# Mutating a minibinder against a Nitrospirota DUF7718 protein

Here is our target, a DUF7718 domain-containing protein from Nitrospirota, or possibly one domain of it: MDKEYFLELEEGTIAYIYFKTENGDVVEFVVKLLLMLEGKWHEIMRYDSGHDCPHKDILNINGDVIRKIWYDFLDNGQALTMAITDMKENFEFYKERYQKWLKGN

And here is our starting design, a 90-residue minibinder: MKEEIKEVIEYLEKKKEEFEKLGVNLPEGYEELRSAAISSKDKFVEYLKKNGKEKEAEYLSDYVVVYGEDELLFDVRELLLIMKAFLEQQ

Co-folded model of the target and the binder:
């Protein structure tokens, strides 16, 4: 079973959420933090289940991964829950950090 | 014991918020937050070890709180997320 939806955090800031379940277990997920800047959506943070280990990427304006955190102690369901919590609680910080990088570069 | 570890999370959350409101412009505020993050991490590692969670304790013990204003605030948020995740596994 696949699910895909958006969570609006504020105007111009959304979380994209995708996950696939099999027998009640999350077997694959992607959660992206998306920021609208100058008419374009920018991916500024991503959690995903790739490489058989949940992980988080922080991206810059060039799409480069500038921080990567591995959560090898979490299963995919726990990591999906963490990702959604992180989006809801910390999106303002990640947005301001991304925008600060734009101005400082 | 679980209530004590909830207090560690709440303490670090409070210190983060105090720093963001008042301490961002003071060098001692930065060092105070960094000390709170390291102290909170160490207390949580001790809790994990006492509860037989050796892999989780090693993971958290290996987490480096770096220098740098924006990196400190990132690390504090990461520590809070990780600690909350371990608490929910209880």

The site combines target strands bearing K56, I58, R67, I69 and W70, a loop bearing Y71 and F73, and a helical surface running from M82 to K100. The binder meets it mainly through helix 4, with Y59 reaching in from helix 3. Each candidate is made from the best design so far and compared with it. Every structure and outcome you will see comes from computation, not from experiment.

## Y59->E and E78->A

We begin with two binder residues. Y59 hydrogen-bonds to the backbone of target W70 and leans on target F73. E78 forms a salt bridge with target K56, hydrogen-bonds to Y71 and touches I69, though it also sits near the like charge of target D86.

If the binder receives Y59->E and E78->A, it is predicted to bind far less strongly. No reliable bound arrangement emerges. Losing an aromatic ring and a polar anchor together may be too much, but we cannot divide the blame. We keep the starting design.

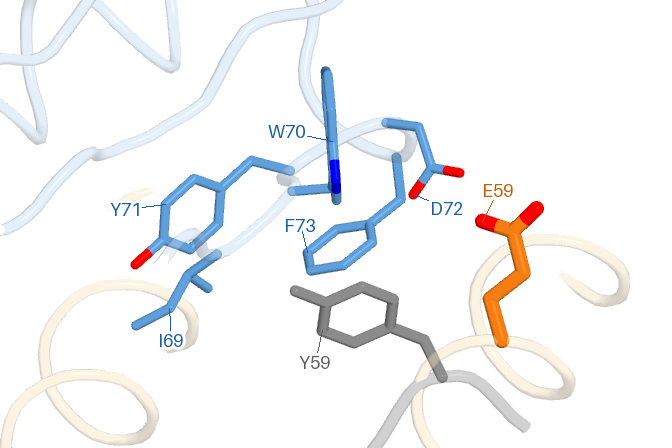
Binder Y59->E beside target I69, W70, Y71, D72 and F73, with the old side chain gray, the new one orange and the target's residues blue. Throughout, dashed lines are the polar contacts of just the one model drawn; the text goes by what most predictions agree on, which may be fewer bonds.

## R77->E and F86->Y

On helix 4, binder R77 hydrogen-bonds to target N90 and lies against N90 and F93, while binder F86 touches target F73.

Making R77->E and F86->Y probably impairs binding, according to the prediction. E77 keeps F93 but loses N90, and Y86 has no lasting hold on the target. Contacts around target R97 also reshuffle. Perhaps glutamate is too short to cover the helical surface, or the added hydroxyl disturbs the fit at F73. Neither mutation stays.

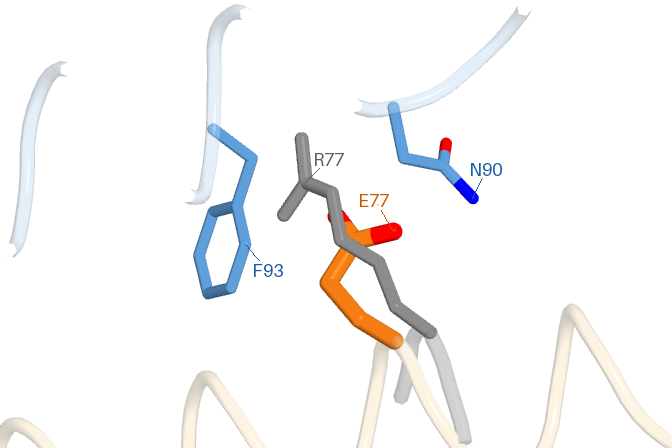
Binder R77->E with target N90 and F93.

## L81->F

Binder L81, further along helix 4, rests against M82 and D86 of the target.

Taken alone, the L81->F variant is predicted to bind much less tightly than the best design so far. It finds no dependable placement on the target. Both side chains are hydrophobic, so I suspect shape: a rigid ring may not fit where leucine does. Leucine stays.

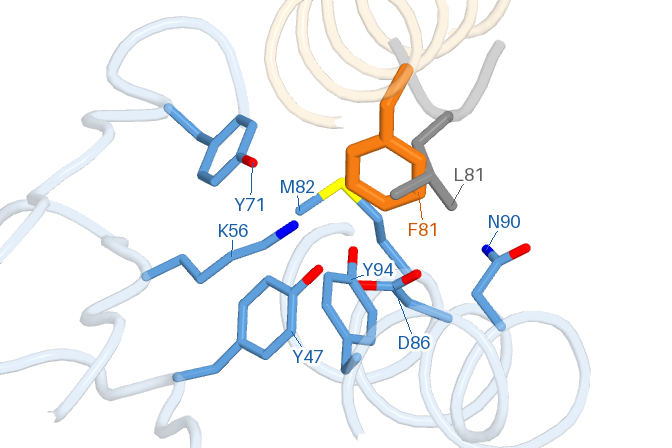
Binder L81->F among target Y47, K56, Y71, M82, D86, N90 and Y94.

## F74->L and I82->F

Binder F74 sits between the target's strands and helix, touching K56, I58, R67, I69, F93 and Y94. Binder I82 touches target F73.

In comparison to the best design so far, the binder carrying F74->L and I82->F shows a large loss of predicted affinity. L74 no longer reaches target K56, I69 or Y94, while F82 adds target Y71. Leucine plausibly underfills the pocket, although crowding by F82 could also contribute. We discard both.

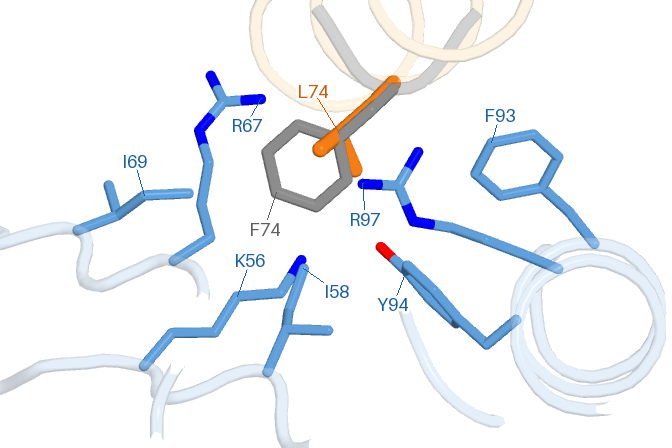
Binder F74->L amid target K56, I58, R67, I69, F93, Y94 and R97.

## L26->S and R77->Y

Binder L26 lies in a loop, with no regular target contact. Binder R77, you recall, lies against target N90 and F93 and hydrogen-bonds to N90.

After L26->S and R77->Y, the binder is expected to gain affinity over the best design so far. Y77 gives up the hydrogen bond but still covers both target residues, as glutamate did not. Binder F74 now also touches target R97, and binder Q89 hydrogen-bonds to target Q78.

A broad ring may suit this partly aromatic surface. S26 stays clear of the target, but an indirect contribution remains possible. We carry both mutations forward.

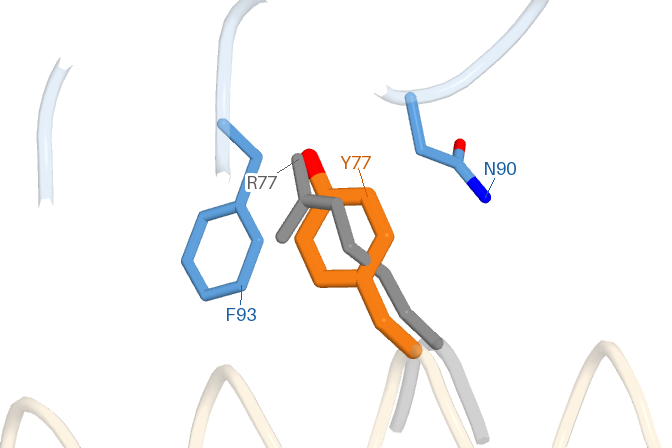
Binder R77->Y with target N90 and F93.

## F74->R and E78->W

Binder F74 is now surrounded by target I58, R67, I69, F93, Y94 and R97. Binder E78 retains its salt bridge to target K56 and its contacts with I69 and Y71.

The likely effect of F74->R with E78->W is that modelled binding gets far weaker. The complex has no trustworthy pose. Arginine would bring positive charge into a greasy pocket flanked by target arginines, and tryptophan would replace a salt bridge with bulk. Either could be responsible, and neither is kept.

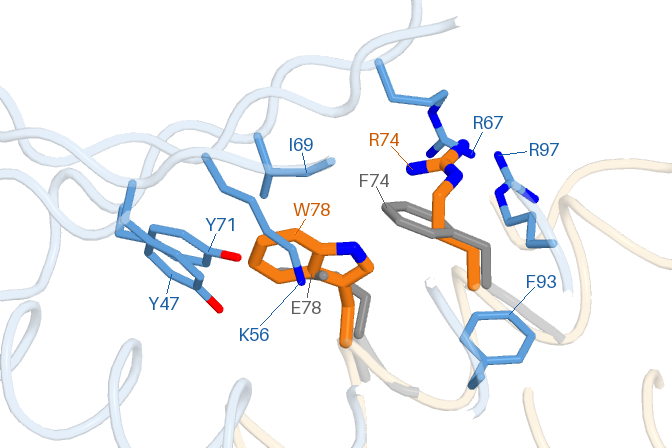
Binder F74->R and E78->W, laid onto the earlier design's pose, with target Y47, K56, R67, I69, Y71, F93 and R97.

## Y59->K

Back on helix 3, binder Y59 holds the backbone of target W70 by a hydrogen bond and rests against target F73.

If we make Y59->K, the binder is predicted to bind much less strongly. Yet K59 still touches F73 and forms a salt bridge with target D72, although the W70 bond is gone. Binder E56 and A85 even pick up target F73 and M82, respectively. My inference is that an exposed salt bridge cannot replace a well-seated ring, which would also fit the glutamate candidate. We retain tyrosine.

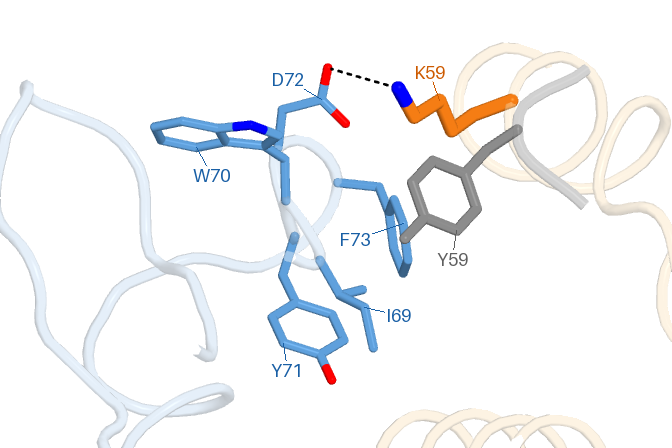
Binder Y59->K beside target I69, W70, Y71, D72 and F73.

## F86->I

Binder F86, toward the end of helix 4, lies against F73 in the target's loop.

The calculation says F86->I probably improves binding. I86 keeps the F73 contact, and helix 3 engages further: binder K55 and E56 touch target F73, and binder Y59 lies against target W70. The hydrogen bond from binder Q89 to target Q78 disappears.

A smaller hydrophobic side chain may let both helices settle around the loop, whereas the larger tyrosine lost touch with it. This candidate becomes the best design so far.

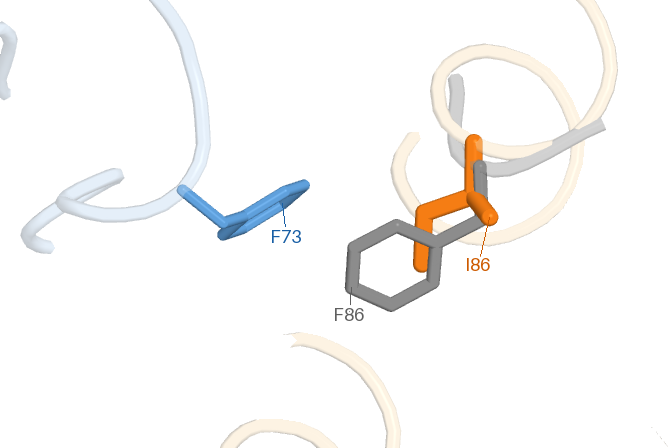
Binder F86->I with target F73.

## A36->V and I82->V

Binder A36, in helix 2, has no persistent target partner. Binder I82 now touches both Y71 and F73 of the target.

Taken as a pair, A36->V and I82->V may well leave predicted binding as tight as before. V36 stays off the interface and V82 keeps both aromatic partners, although binder Y59 loses its hydrogen bond and packing with target W70. Valine seems to supply enough hydrophobic surface. With no gain, we adopt neither.

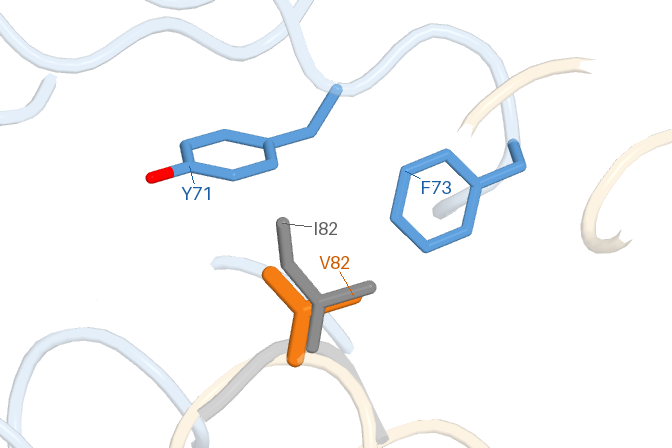
Binder I82->V with target Y71 and F73.

## I82->D

We stay with binder I82, which nestles against the rings of target Y71 and F73.

Compared with the best design so far, the binder carrying I82->D shows a steep loss of computed affinity. No convincing docked structure appears. Unlike valine, aspartate would have to shed water from a charged group to sit against these rings, presumably at a high cost. Isoleucine remains.

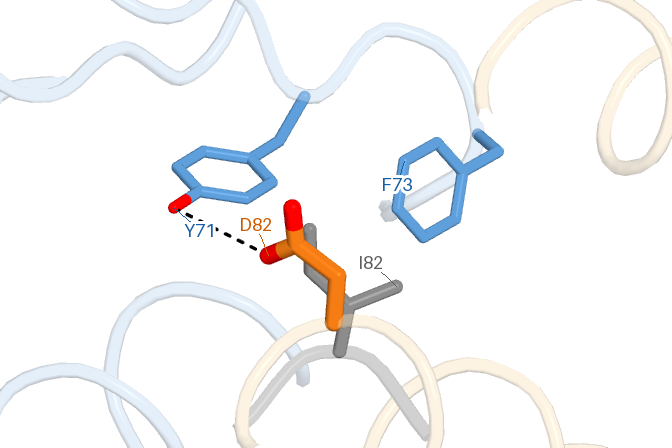
Binder I82->D with target Y71 and F73.

## D70->A and E78->M

Binder D70 forms a salt bridge with target K100 and a backbone hydrogen bond with R97. Binder E78 pairs with target K56, hydrogen-bonds to Y71 and touches I69.

After D70->A and E78->M, the binder is expected to lose affinity relative to the best design so far. A70 only grazes target R97. M78 fits against target K56, I69 and Y94, but without glutamate's polar bonds. Hydrophobic contact apparently fails to repay the lost charge pairs, though we cannot say which matters more. Both acids stay.

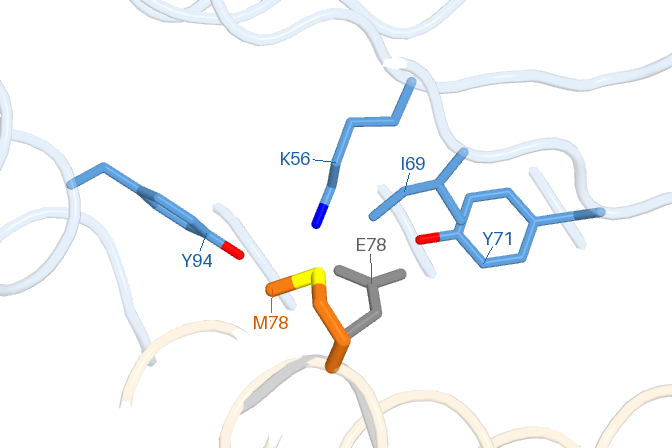
Binder E78->M with target K56, I69, Y71 and Y94.

## G29->E and V64->K

Binder G29 is in helix 2 and binder V64 is in a loop. Neither has a steady partner on the target.

The likely effect of G29->E and V64->K is that predicted binding gets neither stronger nor weaker. The new side chains do not engage the target either, which probably explains it. We leave both out.

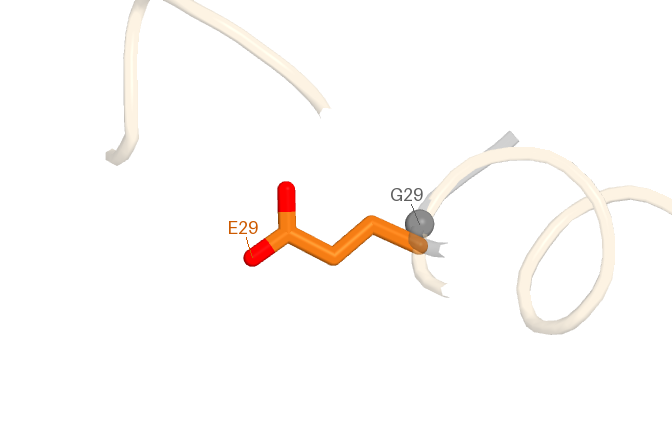
Binder G29->E, with no target residue close enough to be drawn.

## V24->E

Binder V24 is another loop residue without a lasting target contact.

If the binder receives V24->E, it is predicted to bind about as strongly. E24 does form a salt bridge, with target K100. But that lysine already pairs with binder D70, and a further partner at the wet edge of the interface may add little. Valine stays.

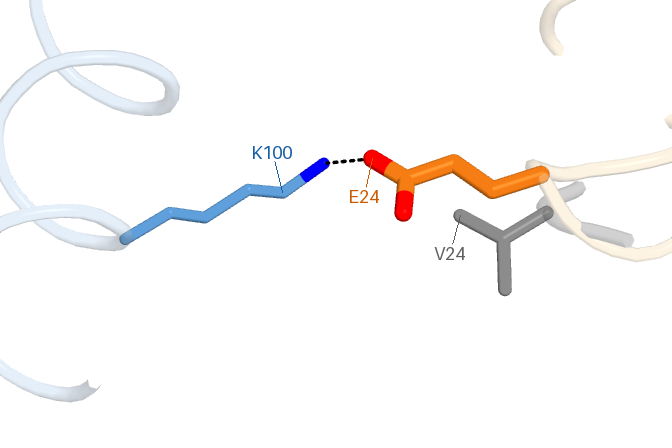
Binder V24->E with target K100.

## A36->V and E56->Q

Binder A36 sits off the interface, while binder E56, in helix 3, touches target F73.

Making A36->V and E56->Q probably makes no real difference to modelled binding. V36 remains uninvolved, and Q56 still touches F73, suggesting that this contact needs no charge. Binder Q89 gains hydrogen bonds to target Q78 and the F73 backbone, while binder K55 and A85 lose target F73 and M82. These shifts may offset one another. Neither mutation goes forward.

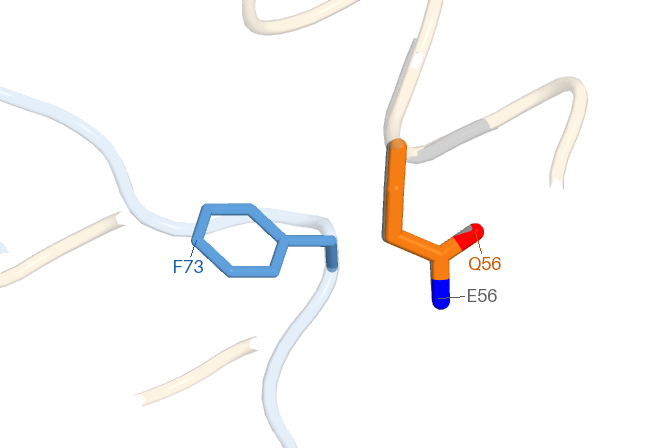
Binder E56->Q with target F73.

## E7->K and G29->E

Binder E7, in helix 1, and binder G29, in helix 2, make no consistent contact with the target.

Taken together, E7->K and G29->E may well give a binder as tight as the best design so far, by prediction. Neither new residue engages the target, so even a charge reversal seems to go unnoticed here. We keep the existing residues.

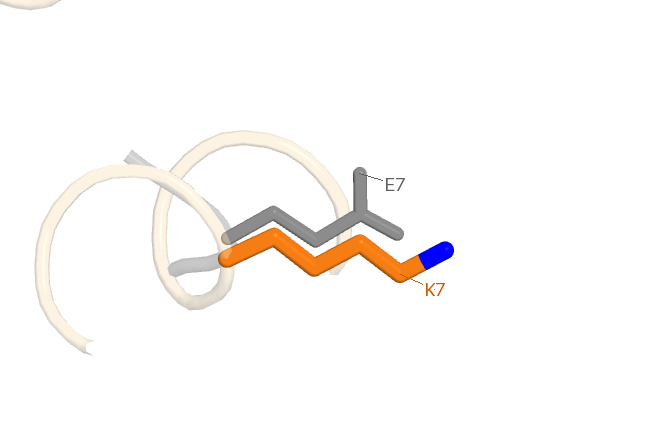
Binder E7->K, with no target residue near enough to be drawn.

## I82->V

Now we change binder I82, the partner of target Y71 and F73, to valine on its own.

In comparison to the best design so far, the binder carrying I82->V shows essentially no change in predicted affinity. V82 keeps both partners, and binder Y59 again lets go of target W70. That hydrogen bond therefore looks dispensable here, and its loss alone is unlikely to explain Y59->K. We keep isoleucine.

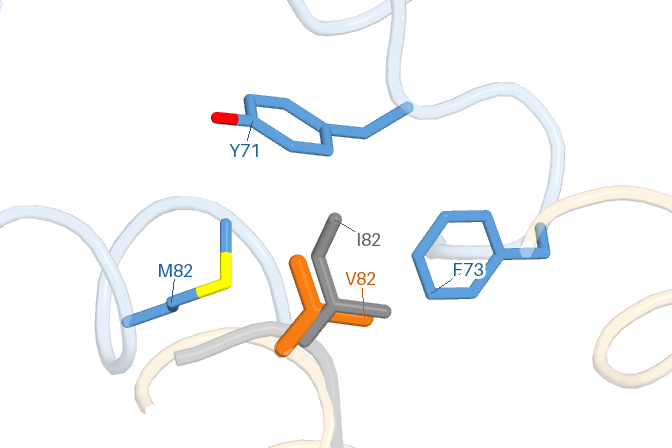
Binder I82->V with target Y71, F73 and M82.

## What this target wants

The best design overall carries L26->S, R77->Y and F86->I, and it is predicted to bind more strongly than the start, with a confidently modelled interface.

Here is its sequence: MKEEIKEVIEYLEKKKEEFEKLGVNSPEGYEELRSAAISSKDKFVEYLKKNGKEKEAEYLSDYVVVYGEDELLFDVYELLLIMKAILEQQ

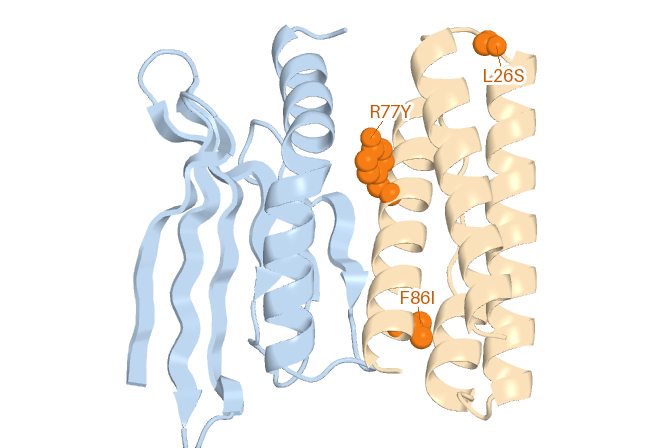
The whole final complex, with the target pale blue, the binder pale orange and the side chains that differ from the start as orange spheres.

The predictions favor a helix 4 with closely fitted hydrophobic side chains. Binder F74 fills the pocket between the target's strands and helix, and binder Y77 covers target N90 and F93, although both were tested only in paired mutations. Against target M82, binder position 81 prefers leucine to phenylalanine.

Around target F73, the predictions favor tyrosine at binder position 59, isoleucine or valine at 82, and isoleucine over phenylalanine at 86. They also favor retaining the acids, with binder E78 facing target K56 and binder D70 facing target K100, though neither was changed alone. Binder E71 and D75, never varied, pair with target R67.

On this computed evidence, avoid charge at binder positions 59 and 82, and probably at 74, and avoid extra bulk at 81. Expect little from new charges away from the site or an extra salt bridge at its edge.